# A minibinder against the gliding motility lipoprotein GldH

A phenylalanine in a surface loop marks this site on GldH, a gliding motility lipoprotein from Bacteroidota. Side chains from two helices of an 87-residue minibinder gather around its ring. All structures and outcomes described here are computed predictions, and none has been tested experimentally.

Target sequence: MRYLVNTLFITIFLFASCTKVQKDNIIITKEFQDEEWSRFEFLEGQIEVKKVPAKFDVIIEVVVSDQYPSTYEMHQKDGSFLFNLTVSNSDGIYRSRDYRYKLKNNEGYWNSEKKNGYYTFLLPVINEMSIEEKDIYKFTIENKYSKDPLQGIKSISLKYINSK

Starting binder: MKFISPADKKEYEKRFKELRKEAKELHEKKKKAREDPNASPKEKGKLFLARLDLGRRLYKLMKEVEKTGDEELYKKVKKLLEKLLEL

Folding the sequences together gives this model.
Amino acid sequence: MRYLVNTLFITIFLFASCTKVQKDNIIITKEFQDEEWSRFEFLEGQIEVKKVPAKFDVIIEVVVSDQYPSTYEMHQKDGSFLFNLTVSNSDGIYRSRDYRYKLKNNEGYWNSEKKNGYYTFLLPVINEMSIEEKDIYKFTIENKYSKDPLQGIKSISLKYINSK
Amino acid sequence: MKFISPADKKEYEKRFKELRKEAKELHEKKKKAREDPNASPKEKGKLFLARLDLGRRLYKLMKEVEKTGDEELYKKVKKLLEKLLEL
């Protein structure tokens, strides 16, 4: 019965070796308590641009549940995602625009597959935003939903990708 | 608890009155800039950013007042914020 048992702590370390390094170009990230976003709550973030000229692609990720409202305007059931994105720097507004994305098609079906109770959308917002001056660029997302609060929204992330 | 001291209640009401005055002044500046064909995009942009700043401060006040249970003041702050954001 003198059986040697070597200490096998290797199994614990296998989880650590499976972790991948993620490249985080996150400007804004927000998880909403109770899947509610107040129309009065701005989402804010910033990046510092140290090398110019630069170009960025800006992408918004939105995660919603089945509680996400349908849009009734113009007899559509498209579950629109409505927001303003304002980009400002030390000189003032760089860019400010309203956006509307359909999360459902005109027949009311989701434009994404459901995973773990949620629908995830990766939406291009700005293609090749040119930056000519070193500065701190502030990003502000304003909820443009007509009612309060917006229900069924789990999270929002605003991300950038260097274009060149 | 929904009880606040009389001094704290008076301070919240003072902050609301100050923010309401700022909102009124901003409204008049935005109206003037909209009616002025010579108003610069930079001037209009500053007013839009001032709207965001004021909205942020009003939202903070609204959340603080909500915790006090002062329903009358909460409704006043919320109504002002709705008007500011044109909702």
């Amino acid at each position: 019965m003198r059986y040697l048992v070597n200490t096998l702590f290797i199994t614990i370390f296998l989880f650590a070796s499976c972790t991948k390094v993620q490249k985080d170009n996150i400007i804004i990230t927000k998880e909403f308590q109770d899947e509610e976003w107040s129309r009065f709550e701005f989402l804010e973030g910033q990046i510092e641009v140290k090398k110019v000229p630069a170009k960025f692609d800006v992408i918004i990720e939105v995660v919603v549940s089945d509680q996400y409202p349908s849009t009734y305007e113009m007899h559509q059931k498209d579950g629109s995602f409505l927001f303003n994105l304002t980009v400002s720097n030390s000189d003032g507004i760089y860019r400010s625009r309203d956006y509307r994305y359909k999360l459902k098609n005109n027949e009311g079906y989701w434009n994404s597959e459901k995973k773990n109770g949620y629908y995830t959308f990766l939406l291009p917002v700005i293609n090749e935003m040119s930056i000519e001056e070193k500065d701190i660029y502030k990003f502000t997302i304003e909820n443009k939903y007509s009612k309060d609060p917006l229900q069924g929204i789990k999270s929002i992330s605003l991300k950038y990708i260097n274009s060149k | 608890m929904k009880f606040i001291s009389p001094a704290d209640k008076k301070e919240y009401e003072k902050r609301f009155k100050e923010l309401r005055k700022e909102a009124k002044e901003l409204h008049e500046k935005k109206k003037k800039a909209r009616e002025d064909p010579n108003a610069s995009p930079k001037e209009k942009g500053k007013l839009f950013l001032a709207r965001l700043d004021l909205g942020r401060r009003l939202y903070k006040l609204m959340k603080e007042v909500e915790k006090t249970g002062d329903e009358e003041l909460y409704k006043k702050v919320k109504k002002l914020l709705e008007k500011l954001l044109e909702l």

The phenylalanine is target F40, surrounded by binder Y59 and M62 from helix 2, K78, L81, E82 and L85 from helix 3, and the terminal L87. Helix 2 also crosses a face of strands carrying target E44, T86, S88, T140 and E142. Each round mutates the current lead, initially the starting binder, and is compared with it. Mutations always refer to the binder.

## The strand face

Round 1 tests R56K. Binder R56 rests against target E44 and forms a salt bridge with it, close to the like-charged K138. The variant is predicted to preserve affinity, and the lead is unchanged. Lysine keeps the salt bridge and also touches target F42, suggesting that either long, positive side chain can serve here.

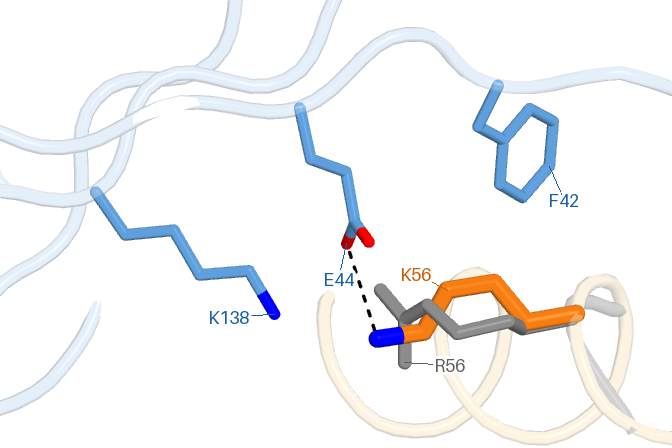
R56K near target F42, E44 and K138, with the old side chain in gray, the new one in orange and target residues in blue. These views use one predicted model apiece and draw its polar contacts as dashes; some don't hold up in repeat predictions, and the text doesn't count them.

Round 2 tests L52K. The leucine sits against target F42, T86 and T140. Placed in the current lead, the mutation shifts predicted binding sharply downward and is dropped. Lysine retains F42 and gains a salt bridge to target E142, but loses both threonines. The ion pair probably cannot repay the lost packing and the cost of drawing a charge away from water.

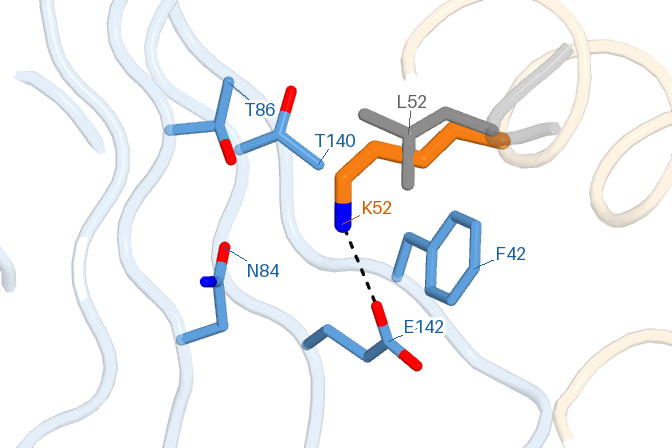
L52K with target F42, N84, T86, T140 and E142.

Round 3 replaces the same leucine with the opposite charge, L52D. This variant's affinity is estimated to be lower than the lead's, so leucine stays. Aspartate also keeps F42 and loses the threonines, and it lies near the negative E142. Since both charges fare poorly, the position appears to need nonpolar bulk.

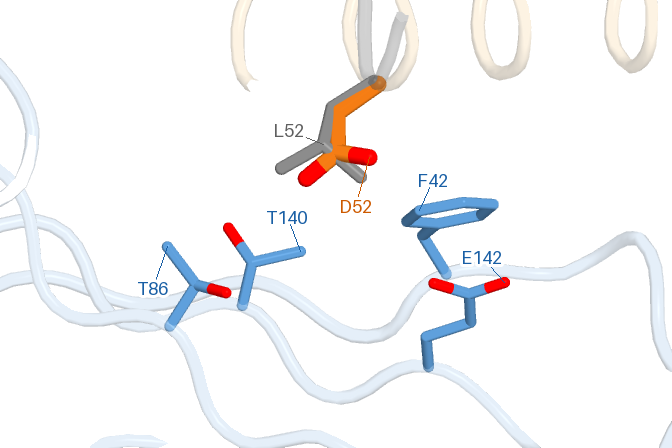
L52D with target F42, T86, T140 and E142.

## Across the strands and the F40 loop

Round 4 combines L49G+K78M+E82R. Binder L49 covers target S88, G92 and I93, while K78 and E82 flank F40. The prediction places the variant far below the current lead, and it is discarded. No reliable bound arrangement emerges, so its contacts cannot be read. Glycine removes a nonpolar side chain and tends to destabilize helices, but the other mutations may share responsibility.

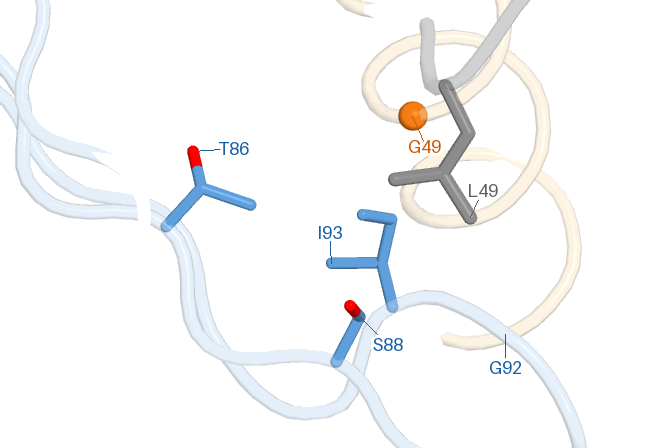
L49G with target T86, S88, G92 and I93.

Round 5 makes L52A+R56F+E82N, altering the leucine over target F42 and the threonines, the arginine paired with E44, and the glutamate beside F40. Predicted binding falls steeply, and the lead stands. The binder's placement is again uncertain. Shrinking position 52 and removing the charge at 56 are plausible causes, though neither is isolated.

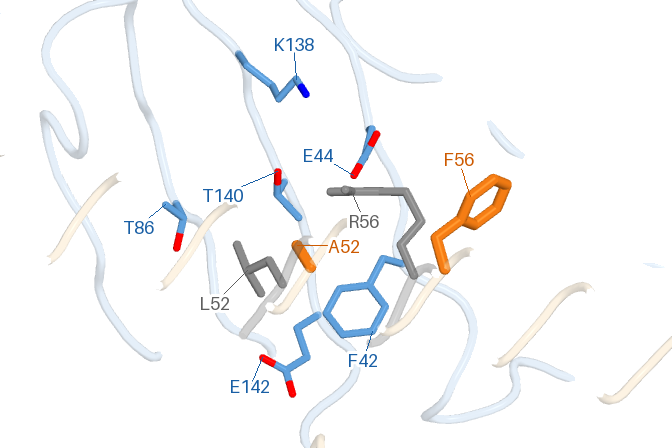
L52A and R56F with target F42, E44, T86, K138, T140 and E142.

Round 6 tests L81W at a helix 3 leucine that touches target F40. The mutation is predicted to lower affinity greatly and is not kept. Tryptophan still contacts F40, and the only loss is between binder L52 and target T86, which hardly explains so large an effect. The bulky indole may crowd the binder side chains around the ring.

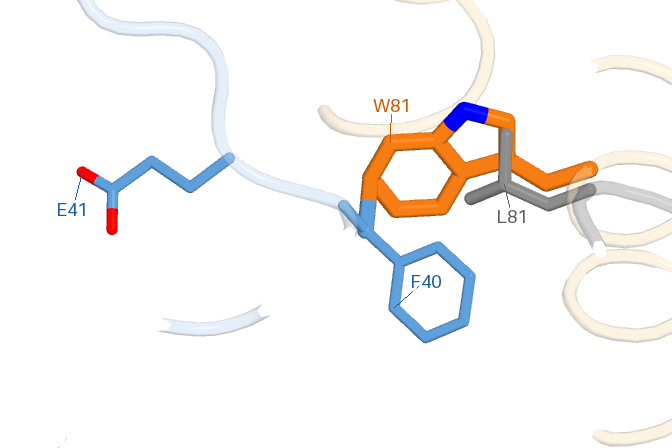
L81W with target F40 and E41.

Round 7 combines L49F+G55A+L85V. Binder L49 lies over target S88, G92 and I93, G55 only grazes F42, and L85 meets F40 and F42. Together the mutations shift modelled binding unfavorably, and none is retained. Binder F49 keeps S88 but exchanges G92 and I93 for K138, A55 presses against F42, and V85 keeps both rings.

Elsewhere, binder P41 and K42 gain backbone hydrogen bonds to target I93 and D91, respectively, and binder F48 reaches T140. However, binder L52 loses T86 and R56 loses its packing against E44. These scattered changes suggest that helix 2 shifts, with the new contacts failing to compensate.

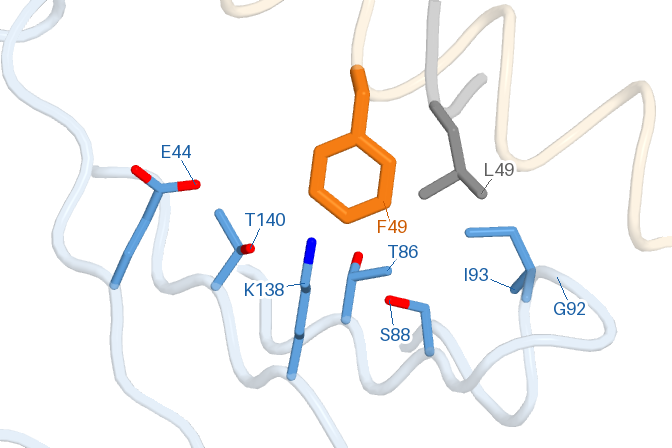
L49F with target E44, T86, S88, G92, I93, K138 and T140.

## The loops around F40 and I93

Round 8 tests K78Y, where the lysine lies against target F40. The variant's affinity is estimated to exceed the lead's, and it becomes the current lead. Tyrosine keeps F40 and adds a hydrogen bond to target D148, while binder L52 trades T86 for E142. A ring with a polar tip plausibly suits a spot between an aromatic side chain and a carboxylate.

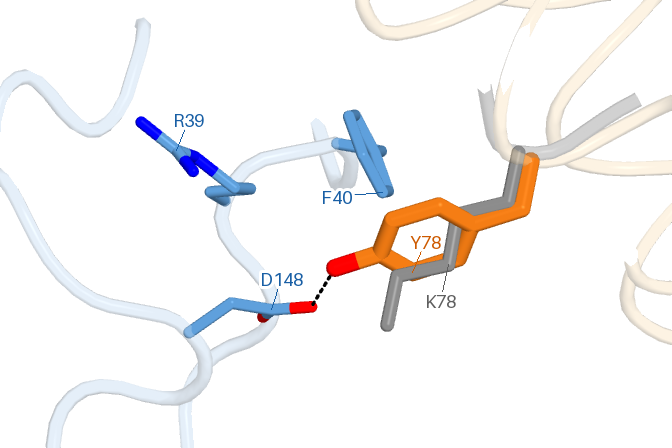
K78Y with target R39, F40 and D148.

Round 9 tests F48L at a phenylalanine that spans target T86 and I93 in the starting design. The prediction puts it about level with the current lead, which keeps F48. Leucine contacts only I93, while binder L52 regains T86 and Y78 settles against D148. An aromatic ring therefore seems unnecessary at position 48.

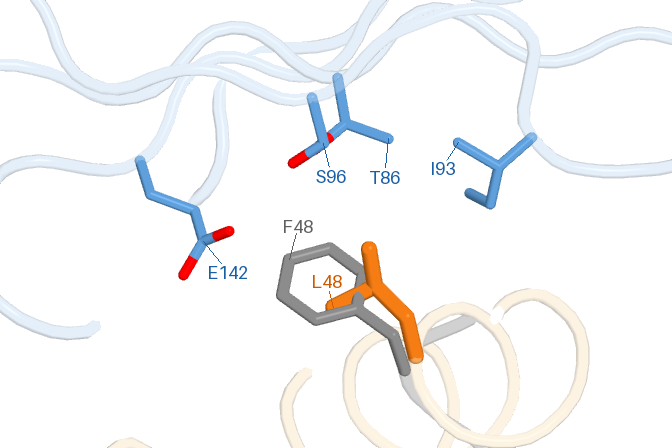
F48L with target T86, I93, S96 and E142.

Round 10 makes L87I in the terminal residue, which touches target R39 and F40. Predicted binding stays about where it was, and the mutation is not adopted. Isoleucine keeps both contacts, and binder Y78 again rests against D148. The chain end probably has enough freedom to accommodate either shape.

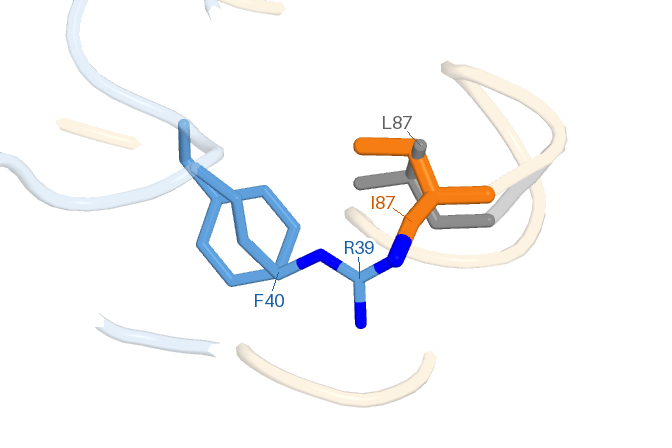
L87I with target R39 and F40.

Round 11 tests Y78M, replacing the tyrosine that contacts target F40 and hydrogen-bonds to D148. The mutation is predicted to lower affinity, so tyrosine is retained. Methionine still reaches F40, and binder L52 recovers T86, but the hydrogen bond disappears. Lysine and methionine both touch F40 and both trail tyrosine, which points to the ring, its hydroxyl or both as the advantage.

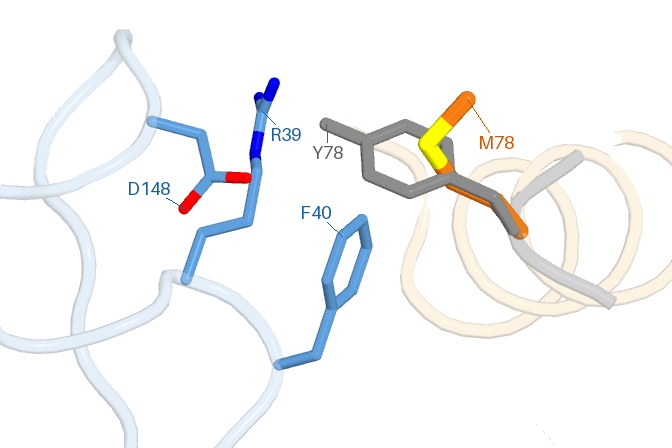
Y78M with target R39, F40 and D148.

## The binder's periphery and helical face

Round 12 tests K2S near the binder's N terminus, where the lysine has no persistent contact with GldH. The mutation leaves modelled binding essentially unchanged and is not carried forward. Serine makes no lasting contact either, consistent with a position outside the interface.

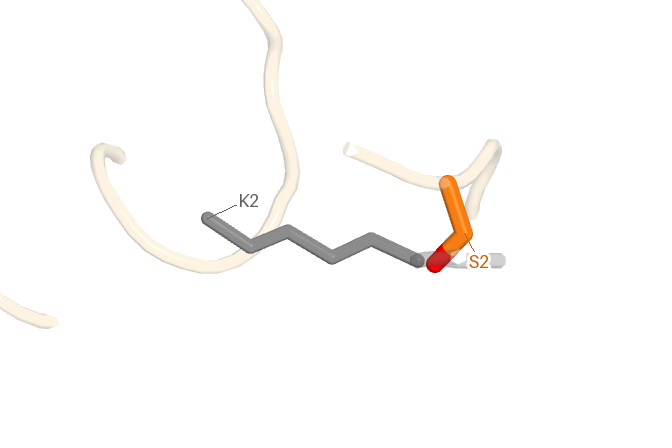
K2S, with no target residue near enough to be drawn.

Round 13 combines F48I+K63V+L81A. Binder F48 lies beside target I93, K63 does not regularly touch the target, and L81 meets F40. The variant's affinity is estimated to be higher than the lead's, and all three mutations join K78Y in the current lead.

Binder I48 contacts I93, A81 still touches F40, and V63 stays clear of the target. Binder L52 returns from E142 to T86, and L85 gains R39, while L87 loses R39 and F40. Smaller side chains may let the helices seat better, which would fit the result with tryptophan at 81, but no mutation can be credited individually.

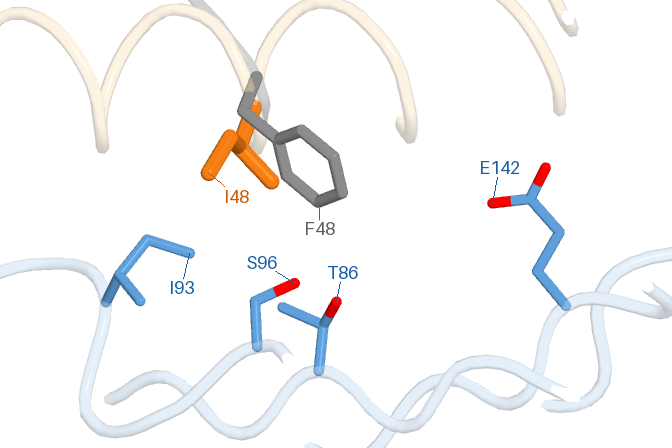
F48I with target T86, I93, S96 and E142.

Round 14 combines R51M+L52K+L85S. Binder R51 forms a salt bridge with target E142 near K144, L52 covers F42, T86 and T140, and L85 touches R39, F40 and F42. The prediction ranks the variant far beneath the current lead, and it is set aside. Binder M51 has no lasting target contact, and K52 takes over the E142 salt bridge but loses T140. S85 keeps F40 and hydrogen-bonds to R39 but loses F42. L52K alone carries a large predicted penalty in round 2, so it may account for much of this one.

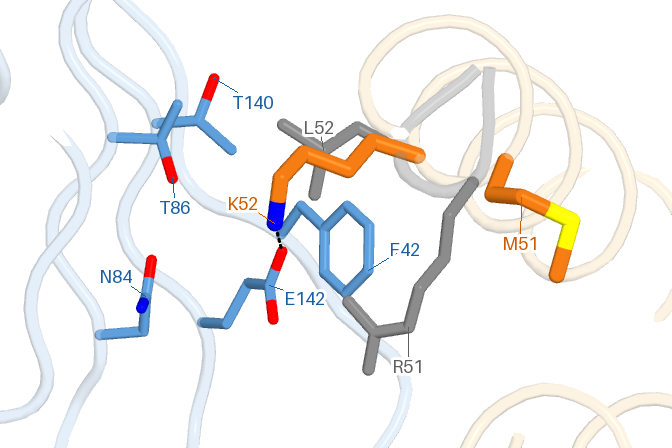
L52K and R51M with target F42, N84, T86, T140 and E142.

Round 15 makes G45D at a helix 2 glycine that just brushes target I93. Predicted binding holds roughly steady, and glycine remains. Aspartate lies against I93 and hydrogen-bonds to its backbone, while binder L49 loses G92. The new bond may simply offset that loss and the cost of partly desolvating a carboxylate.

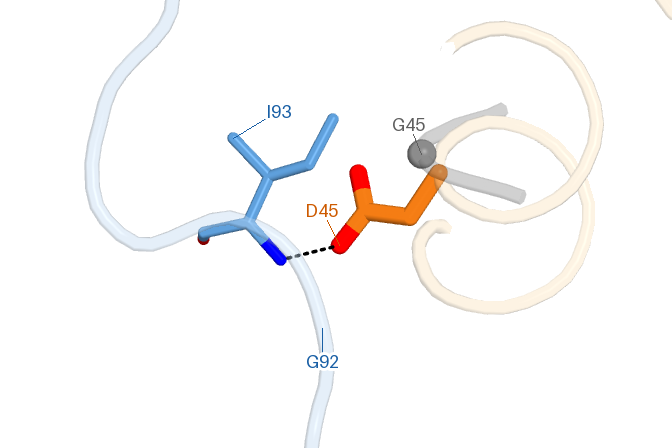
G45D with target G92 and I93.

## The resulting interface

The best design is the round 13 variant, F48I+K63V+K78Y+L81A relative to the start. It is predicted to bind better than the starting binder, with a confidently modelled interface.

Final binder: MKFISPADKKEYEKRFKELRKEAKELHEKKKKAREDPNASPKEKGKLILARLDLGRRLYKLMVEVEKTGDEELYKKVYKLAEKLLEL

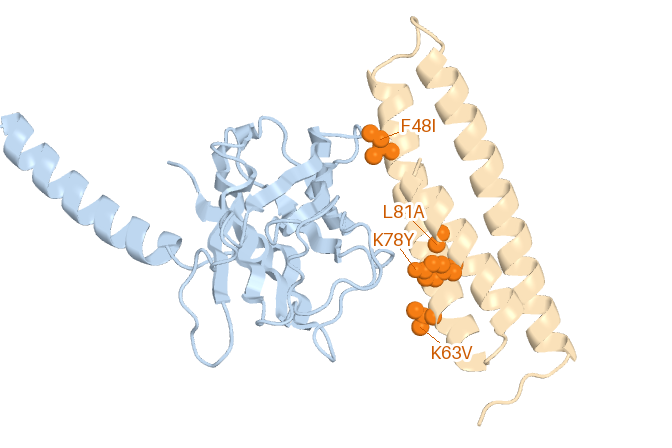
The final complex, with the target in pale blue, the binder in pale orange and side chains that differ from the start as orange spheres.

The predictions favor a largely nonpolar cradle for target F40, formed by binder Y59, M62, Y78, A81 and L85, with E82 alongside. Tyrosine is preferred at 78, where it also reaches target D148. Position 81 accommodates leucine or, in the combination tested, alanine, while tryptophan is strongly disfavored.

On the strands, the predictions favor leucine at binder 52 over target F42, T86 and T140, and disfavor a charge of either sign there. Arginine or lysine at 56 pairs with target E44. Binder R51 pairs with E142 and L49 covers S88, G92 and I93, although neither is tested alone. Position 48 accepts several hydrophobic side chains against I93, and positions 2, 45 and 87 tolerate the substitutions tried. Above all, the predictions argue against giving up central nonpolar packing for an added salt bridge or hydrogen bond.